User: What chemical problem does this site on a MarR family transcriptional regulator from Actinomycetes pose for a nanobody?

Model: Its helices and a methionine-bearing loop place greasy side chains close to acidic and basic ones, so a binder must cover nonpolar surface while accommodating both charges. All structures and binding effects here are model predictions, not experimental findings.

User: Here is the target: MSEGEPAYDGDGGGAGGGDGTGVVDRILTDWRRERPDLDVSALAIVGRLSFVAENIVGPAGVRAVERHGIGRGDFDVLATLRRVGTPYTLSPSVLSAELMMSRAGMTKRLDRLEQGGLVERSLDAEDRRSFRVALTDRGRQVVDAALTDLTADLSALVSELTADERDGLDRALGALLRAATRPNHPGGG

And the starting nanobody, our first reference: DVQLVESGGGSVQAGGSLRLSCAASGRTPLISAMAWFRQAPGKEREFVVAINLKTGKTSYADSVKGRFTISVDNAKDTVYLQMNSLKPEDTAVYYCAARIEIEVIGLHTTYWGLGTQVTVSS

Predicted starting complex, target first:
């Protein structure tokens, strides 16, 4: 008479066991074994948060921008112009300050965007030796389409959560953000 | 909110050196980049140097390359500007800036210090 494993019950509750967090779980299992003196429960939470942010959310943001033929740096310029409202116009010096880049770097980026028909430069009515940078109609359409796709992708990700999970996550993240901005916060970040 | 406090400004003769500091006050903010800008009288504020705190990549204005060096402390809430071989045209108010960005959606805000005066005499 062999002592095999118990017969499987075909109605086990294994839903969600393969949720993509297996790498985090495996790493923490090793460290629970090798350093049982440490409470690694915080590392489980932070590890999952970091994995989702960097490996799921981040790449979705990149894809949303790239499918419209622009890079992240291009999107930053177009979005900066877009959010100031009609007529979607700023000087290169204001753009340089907003995006923390040199004027030479901004000029190169603006050259590419203008060649692509996404921005146009015109003389400043107040200073005819300087230029103003504005979204074209095509530039506005491109940045608006990228924002729409980004928002749809983020909404689709969040929709995988139940209402209770979404509310609980939002509250927990809010609490962590408040804790991180108080004096005497733990460790540097 | 984040406050930025610059220090280390002053007067120096041409060829001299100064070291500016900028401390971010507040809890461990998610600052993604820090930068120095400067503004001479009658001119627009201009870019000097920036550092991406996530990658360590730096970007310098051509006018300061080889003379100025940006660095950060281990906690990444204080940035330094070492200014060597100073020239009279470096005379300006130097402003520290910090960018907080929600990278996935491309939203950001920028915080500015009140500035510190640097005067370089011939």
């Amino acid at each position: 008479m062999s002592e095999g494993e118990p017969a499987y019950d075909g109605d086990g509750g294994g839903a969600g066991g393969g949720d993509g967090t297996g790498v985090v779980d495996r790493i923490l299992t090793d460290w629970r074994r090798e350093r049982p003196d440490l409470d690694v429960s915080a590392l489980a939470i932070v590890g999952r948060l970091s994995f989702v942010a960097e490996n799921i959310v981040g790449p979705a943001g990149v894809r949303a921008v790239e499918r419209h033929g622009i890079g992240r740096g291009d999107f930053d310029v177009l979005a900066t112009l877009r959010r100031v409202g009609t007529p979607y116009t700023l000087s290169p010096s204001v753009l340089s300050a907003e995006l923390m880049m040199s004027r030479a770097g901004m000029t190169k980026r603006l050259d590419r965007l203008e060649q692509g028909g996404l921005v146009e430069r015109s003389l400043d009515a107040e200073d005819r030796r300087s230029f103003r940078v504005a979204l074209t109609d095509r530039g506005r359409q491109v940045v608006d389409a990228a924002l729409t796709d980004l928002t749809a992708d983020l909404s689709a990700l969040v929709s995988e959560l139940t209402a209770d999970e979404r509310d609980g996550l939002d509250r927990a993240l809010g609490a962590l953000l408040r804790a991180a901005t108080r004096p005497n916060h733990p460790g540097g970040g | 909110d984040v406050q930025l406090v610059e220090s280390g400004g002053g007067s120096v003769q041409a060829g001299g050196s100064l070291r500016l500091s900028c401390a971010a006050s507040g809890r461990t903010p998610l600052i993604s980049a820090m930068a120095w800008f400067r503004q001479a009288p009658g001119k627009e504020r201009e870019f000097v140097v920036a550092i991406n705190l996530k990658t360590g990549k730096t970007s310098y204005a051509d006018s300061v390359k080889g003379r100025f060096t940006i660095s950060v402390d281990n906690a990444k809430d204080t940035v330094y500007l070492q200014m060597n071989s100073l020239k009279p045209e470096d005379t300006a108010v130097y402003y520290c800036a910090a960018r907080i960005e929600i990278e996935v959606i491309g939203l950001h805000t920028t915080y500015w210090g009140l500035g510190t005066q640097v005067t370089v005499s011939s």

Numbering runs sequentially along each chain, and mutations are always in the binder. Compared with the reference, does Thr28→Gln with Ala33→Val improve binding?

Model: No, predicted binding declines. In CDR1, Thr28 hydrogen-bonds to the backbone of target Gly187, and Ala33 grazes target Met100. The variant cannot be placed reliably, so its contacts are unknown and neither mutation can be singled out.

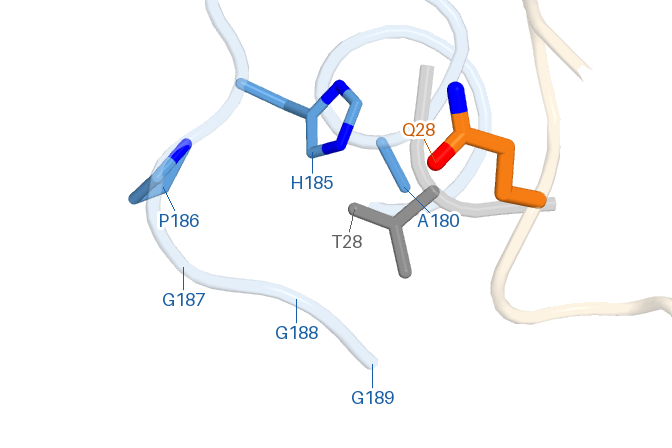
Thr28→Gln overlaid on the reference pose near target Gly187, with the old side chain gray, the new one orange and target residues blue. Only one of the repeated predictions is pictured each time, with dashes for its possible hydrogen bonds; the text counts only contacts that most of the models share.

User: What's the binding outcome of Ala50→Glu with Arg99→Glu?

Model: A predicted reduction, with an uncertain pose. Ala50 in CDR2 brushes target Met100. Arg99 in CDR3 lies against that methionine, forms a salt bridge with target Asp76 and hydrogen-bonds to the backbone of target Leu99. Acids plausibly suit neither the methionine nor the aspartate.

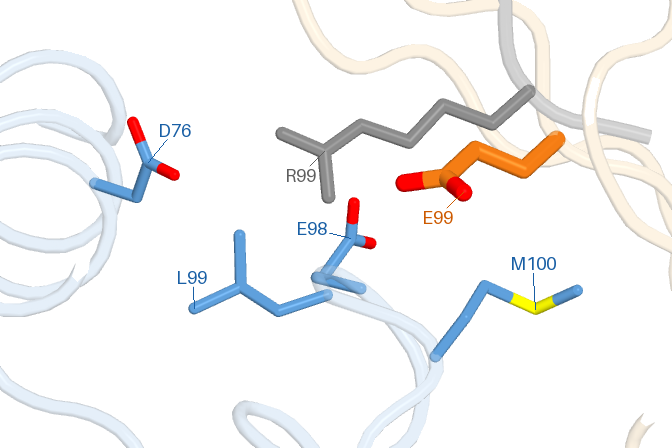
Arg99→Glu beside target Asp76, Leu99 and Met100.

User: Should the combination Arg27→Val, Ala50→Thr, Arg99→Ser and Glu103→Gly be avoided?

Model: Not necessarily; it is predicted to be neutral, and the reference stays. Val27 still rests on target Thr181, and Thr50 only skims target Met100. Ser99 gives up arginine's polar bonds but keeps touching that methionine. Gly103 retains the hydrogen bond to target Arg72, which needs only the binder's backbone.

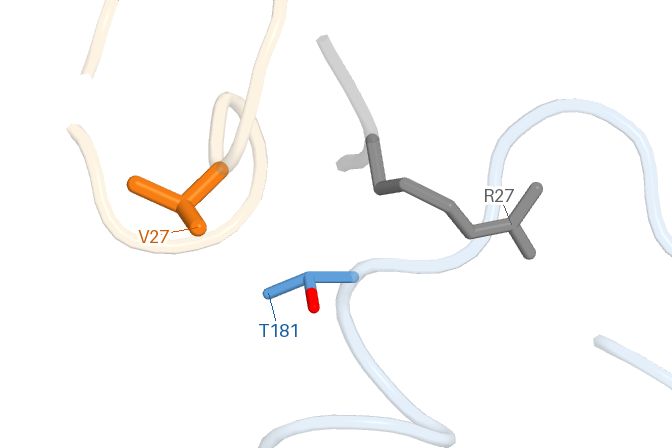
Arg27→Val at target Thr181, with the old binder overlaid on the new pose.

User: Does the variant with Arg27→Tyr and Gly106→Ser retain less affinity than the reference?

Model: No, it is predicted to hold more, and becomes the reference. Tyr27 keeps the contact with target Thr181. In CDR3, where glycine scarcely reached the target, Ser106 meets target Phe75 and hydrogen-bonds to target Asp76, while binder Arg99 loses its salt bridge. A small hydroxyl seems well suited here, though the two mutations share the credit.

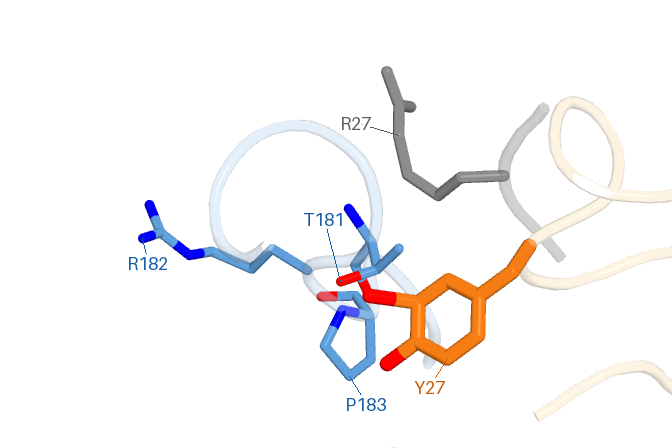
Arg27→Tyr near target Thr181 and Arg182, with the old binder overlaid on the new pose.

User: Are Ala33→Ile, Arg99→Glu, Ser106→Arg and His108→Tyr together expected to enhance or reduce affinity?

Model: They are expected to reduce it sharply, and no dependable pose emerges. The step replaces Ser106, which bonds to target Asp76, and His108, which bonds to target Arg83. It also adds bulk beside target Met100 and again puts an acid at binder position 99. Crowding or charge repulsion could be responsible.

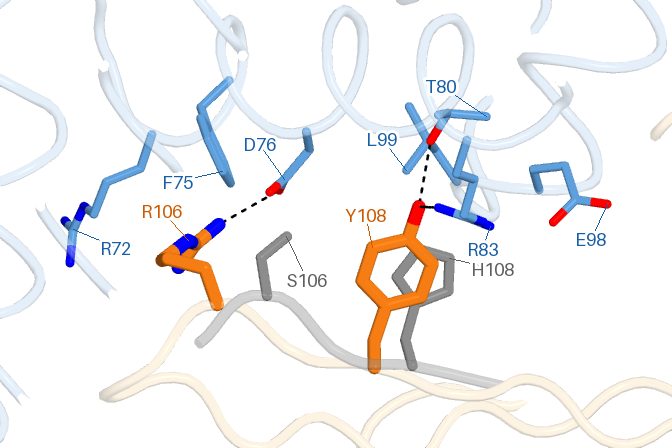
His108→Tyr and Ser106→Arg among target Phe75, Asp76 and Arg83.

User: Does Ala97→Tyr with Arg99→Gly improve on the reference?

Model: No, computed binding declines steeply, and the pose is unresolved. Binder Ala97, at the base of CDR3, lies just within reach of target Met100 and may lack room for a ring. Glycine also leaves position 99 without a side chain to cover that methionine.

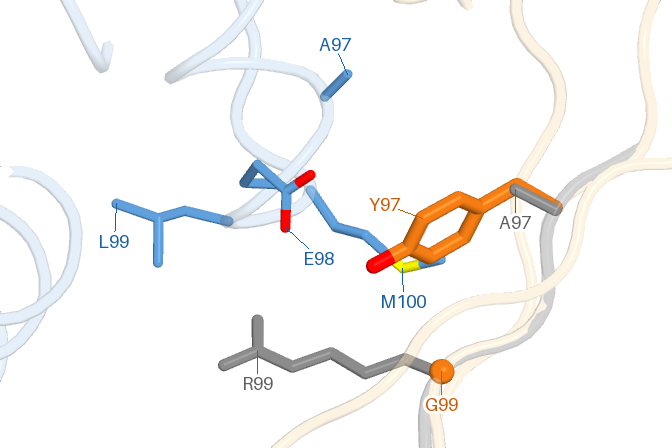
Arg99→Gly and Ala97→Tyr overlaid on the reference pose near target Leu99 and Met100.

User: What's the outcome of Tyr27→Asp with Arg99→Ser?

Model: No meaningful shift in predicted binding, although the pose moves. Asp27 still touches target Thr181. Ser99 loses the hydrogen bond to the target Leu99 backbone but stays against target Met100, again suggesting that arginine's polar bonds are dispensable. The reference is unchanged.

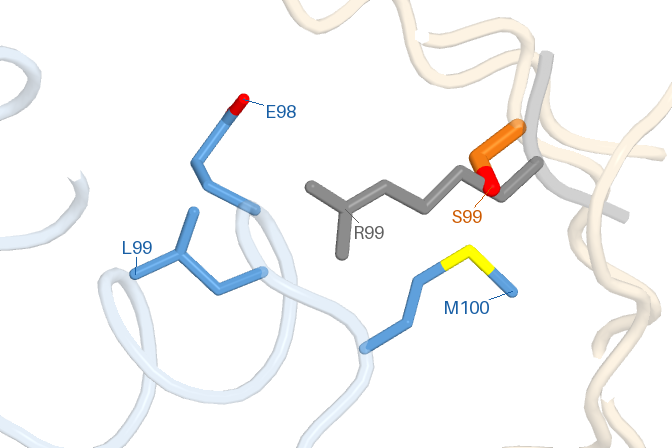
Arg99→Ser beside target Leu99 and Met100.

User: Should Ala35→Ile with Ala98→Tyr be avoided?

Model: Yes, modelled binding drops. Both binder alanines sit by target Met100. In the shifted pose, Ile35 meets target Ala97 and Glu98 instead, and Tyr98 finds no lasting partner. In the framework, Glu44 loses its hydrogen bond to target Ser93, and Phe37 leaves target Ser96. The added bulk probably displaces this face of the nanobody.

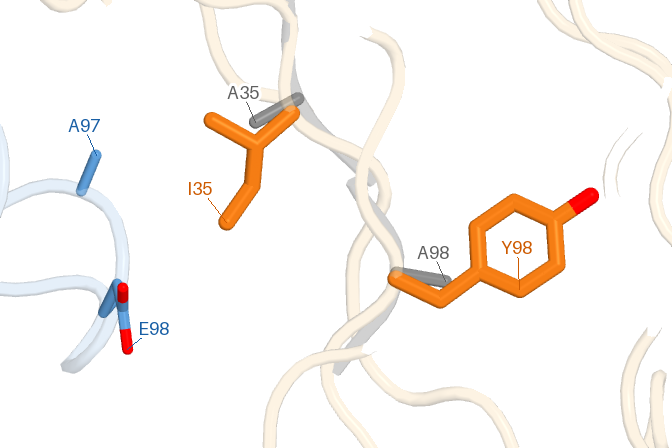
Ala35→Ile and Ala98→Tyr near target Ala97 and Glu98, with the old binder overlaid on the new pose.

User: Does the variant with Tyr27→His and Glu103→Gln retain less affinity?

Model: No, it is predicted to retain about the same, so the reference stands. His27 takes over the contact with target Thr181. Gln103 nestles less against target Arg72 but preserves its backbone hydrogen bond, and binder His108 gains a bond to the target Glu98 backbone.

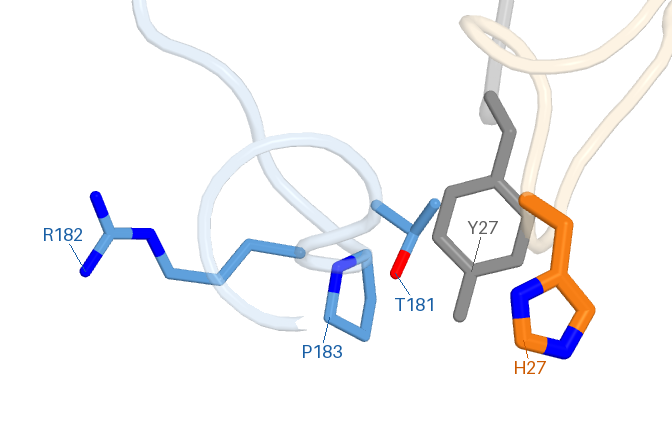
Tyr27→His near target Thr181, Arg182 and Pro183.

User: Is Arg99→Lys with Val104→Ile expected to be enhancing or reducing?

Model: It is expected to be enhancing, and both mutations carry forward. In CDR3, Ile104 keeps valine's contacts with target Val57 and Gly58 and extends to target Ala53. Lys99 stays against target Met100. The pose shifts, costing the hydrogen bonds from binder positions 99 and 106, so fuller nonpolar coverage may explain the gain.

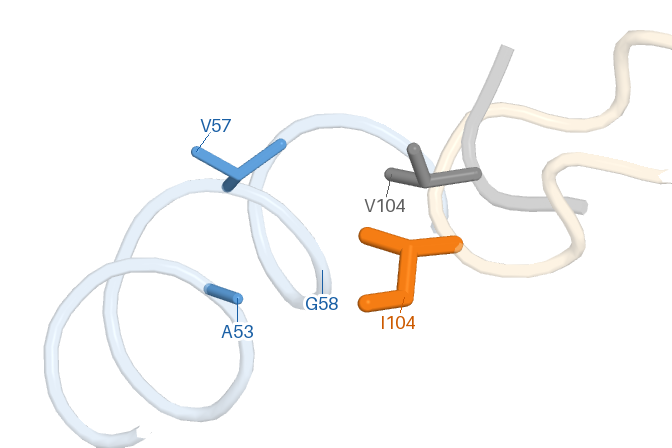
Val104→Ile against target Ala53, Val57 and Gly58.

User: Does Ala33→Ser with Thr109→Glu improve binding over that reference?

Model: Yes, predicted binding improves, making this the new reference. The mutated residues' own contacts don't explain it: position 33 still only grazes target Met100, and position 109 has no consistent partner. The effect may be indirect, since binder Ser106 regains its bond to target Asp76 and Ile104 reaches target Gly61, although binder Glu101 also moves near the like-charged aspartate.

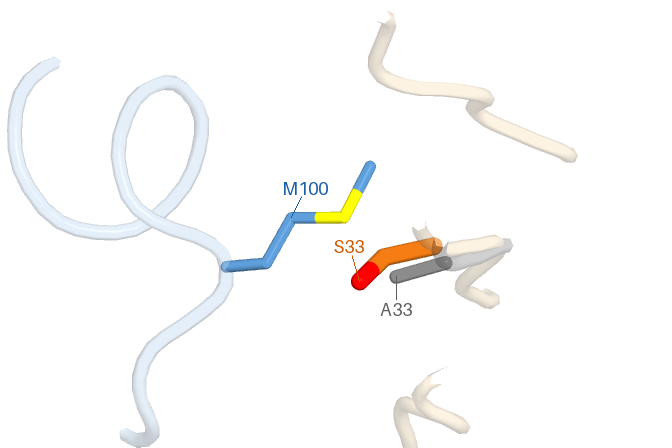
Ala33→Ser beside target Met100.

User: What's the outcome of Tyr27→Gly, Leu30→Val, Ser33→Arg and Ile105→Val?

Model: A reduction in computed binding. Gly27 loses target Thr181, and Val30 hardly reaches it. Val105 loosens the contact with target Leu150, while Arg33 merely brushes target Leu99 and Met100. Binder His108 also loses its hydrogen bonds to target Glu98. Thinning several contacts at once is a plausible cause.

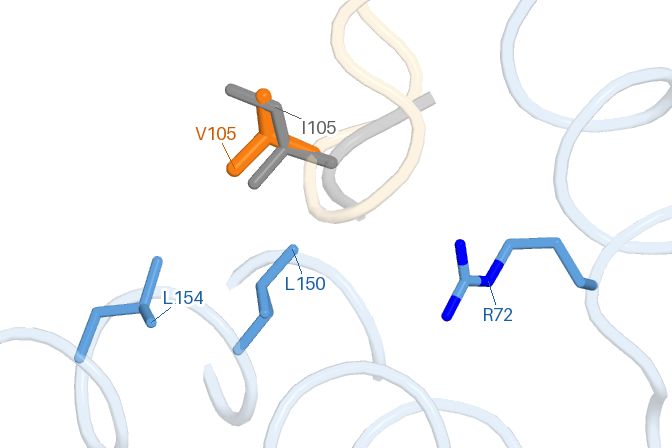
Ile105→Val near target Leu150 and Leu154.

User: Should Pro29→Leu with His108→Arg be avoided?

Model: Yes, predicted binding drops. His108 hydrogen-bonds to both target Arg83 and Glu98. Arginine trades those for a salt bridge with target Asp76 and a hydrogen bond to target Thr80, but brings positive charge near target Arg83. Largely neutral histidine probably fits these mixed charges better. Leu29 may contribute too, moving from the fringe of target Ala180 onto target Gly187.

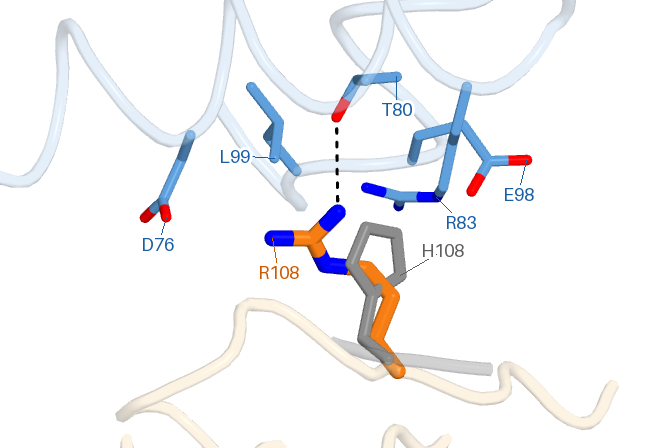
His108→Arg among target Asp76, Thr80, Arg83 and Glu98.

User: Does the variant with Tyr27→His, Lys99→Arg, Ser106→Gly and Thr110→Ser retain less affinity?

Model: Yes, it is predicted to retain far less. His27 keeps touching target Thr181, Arg99 restores the salt bridge with target Asp76, and Ser110 bonds to the target Glu98 backbone. However, Gly106 surrenders serine's hold on target Phe75 and Asp76, and binder His108 loses its bonds to target Glu98. Those losses seem to outweigh the gains.

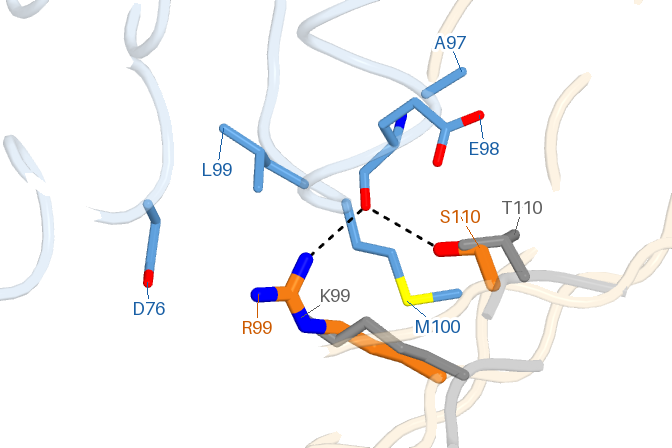
Lys99→Arg and Thr110→Ser near target Asp76, Glu98 and Met100.

User: Are Tyr27→Leu, Ser33→Ala, Ile105→Leu and Thr110→Val together expected to be enhancing or reducing?

Model: They are expected to be enhancing, and all carry forward. Val110 in CDR3 settles against target Glu98, which threonine only skimmed, perhaps covering the nonpolar part of its side chain. Leu27 keeps target Thr181, and Ala33 stays at the edge of target Met100. Leu105 touches target Leu150 more lightly than isoleucine did, so a snug fit there appears optional.

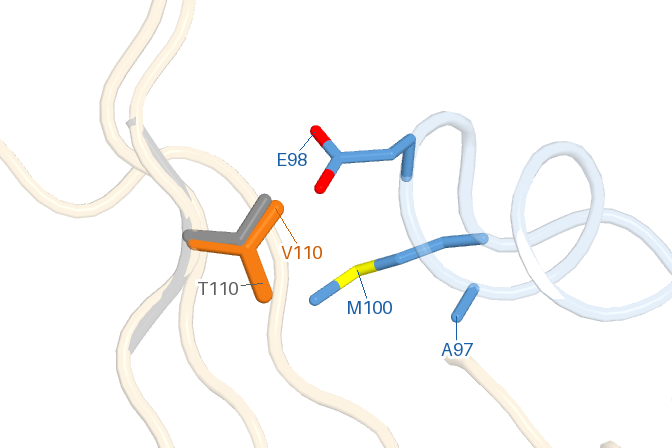
Thr110→Val beside target Ala97, Glu98 and Met100.

User: Which design is best overall?

Model: This last one, predicted to bind far better than the start, with a confidently modelled interface: DVQLVESGGGSVQAGGSLRLSCAASGLTPLISAMAWFRQAPGKEREFVVAINLKTGKTSYADSVKGRFTISVDNAKDTVYLQMNSLKPEDTAVYYCAAKIEIEILSLHEVYWGLGTQVTVSS

It carries Arg27→Leu, Arg99→Lys, Val104→Ile, Ile105→Leu, Gly106→Ser, Thr109→Glu and Thr110→Val. None was tested alone.

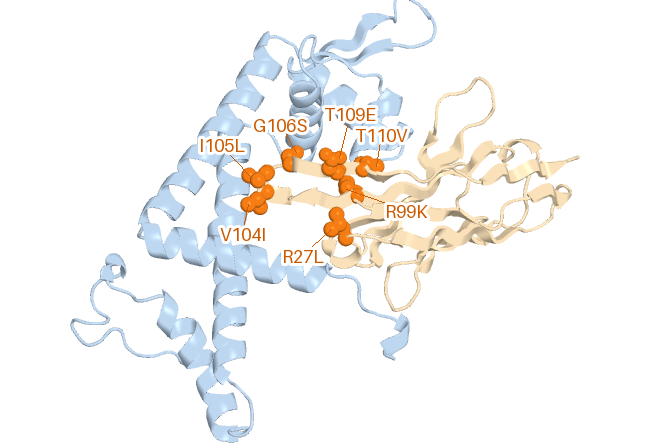
The final complex, with the target pale blue, the binder pale orange and side chains that differ from the start as orange spheres.

User: So what does this target want from a binder?

Model: The predictions favor compact polar groups among its charges and nonpolar coverage around them. Binder Ser106 bonds to target Asp76 and, through its backbone, target Arg83, while His108 links target Arg83 and Glu98. Binder Ile104 covers target Val57, and Val110 rests on target Glu98. Position 103 contributes mainly its backbone.

Around target Met100, they favor small residues at binder positions 33, 35, 97 and 98, with lysine at 99. Framework Phe37, Phe47 and Trp112 cover the target from Ser96 to Ser102, and binder Glu44 bonds to target Ser93. Binder Leu27 and Leu30 meet target Thr181, with position 27 accepting varied side chains.

The predictions argue against bulk near target Met100, glutamate at binder position 99, arginine at 108 and glycine at 27, 99 or 106, though each was seen only alongside other mutations. Nor do they reliably reward a salt bridge to target Asp76, which appears in variants computed to bind worse.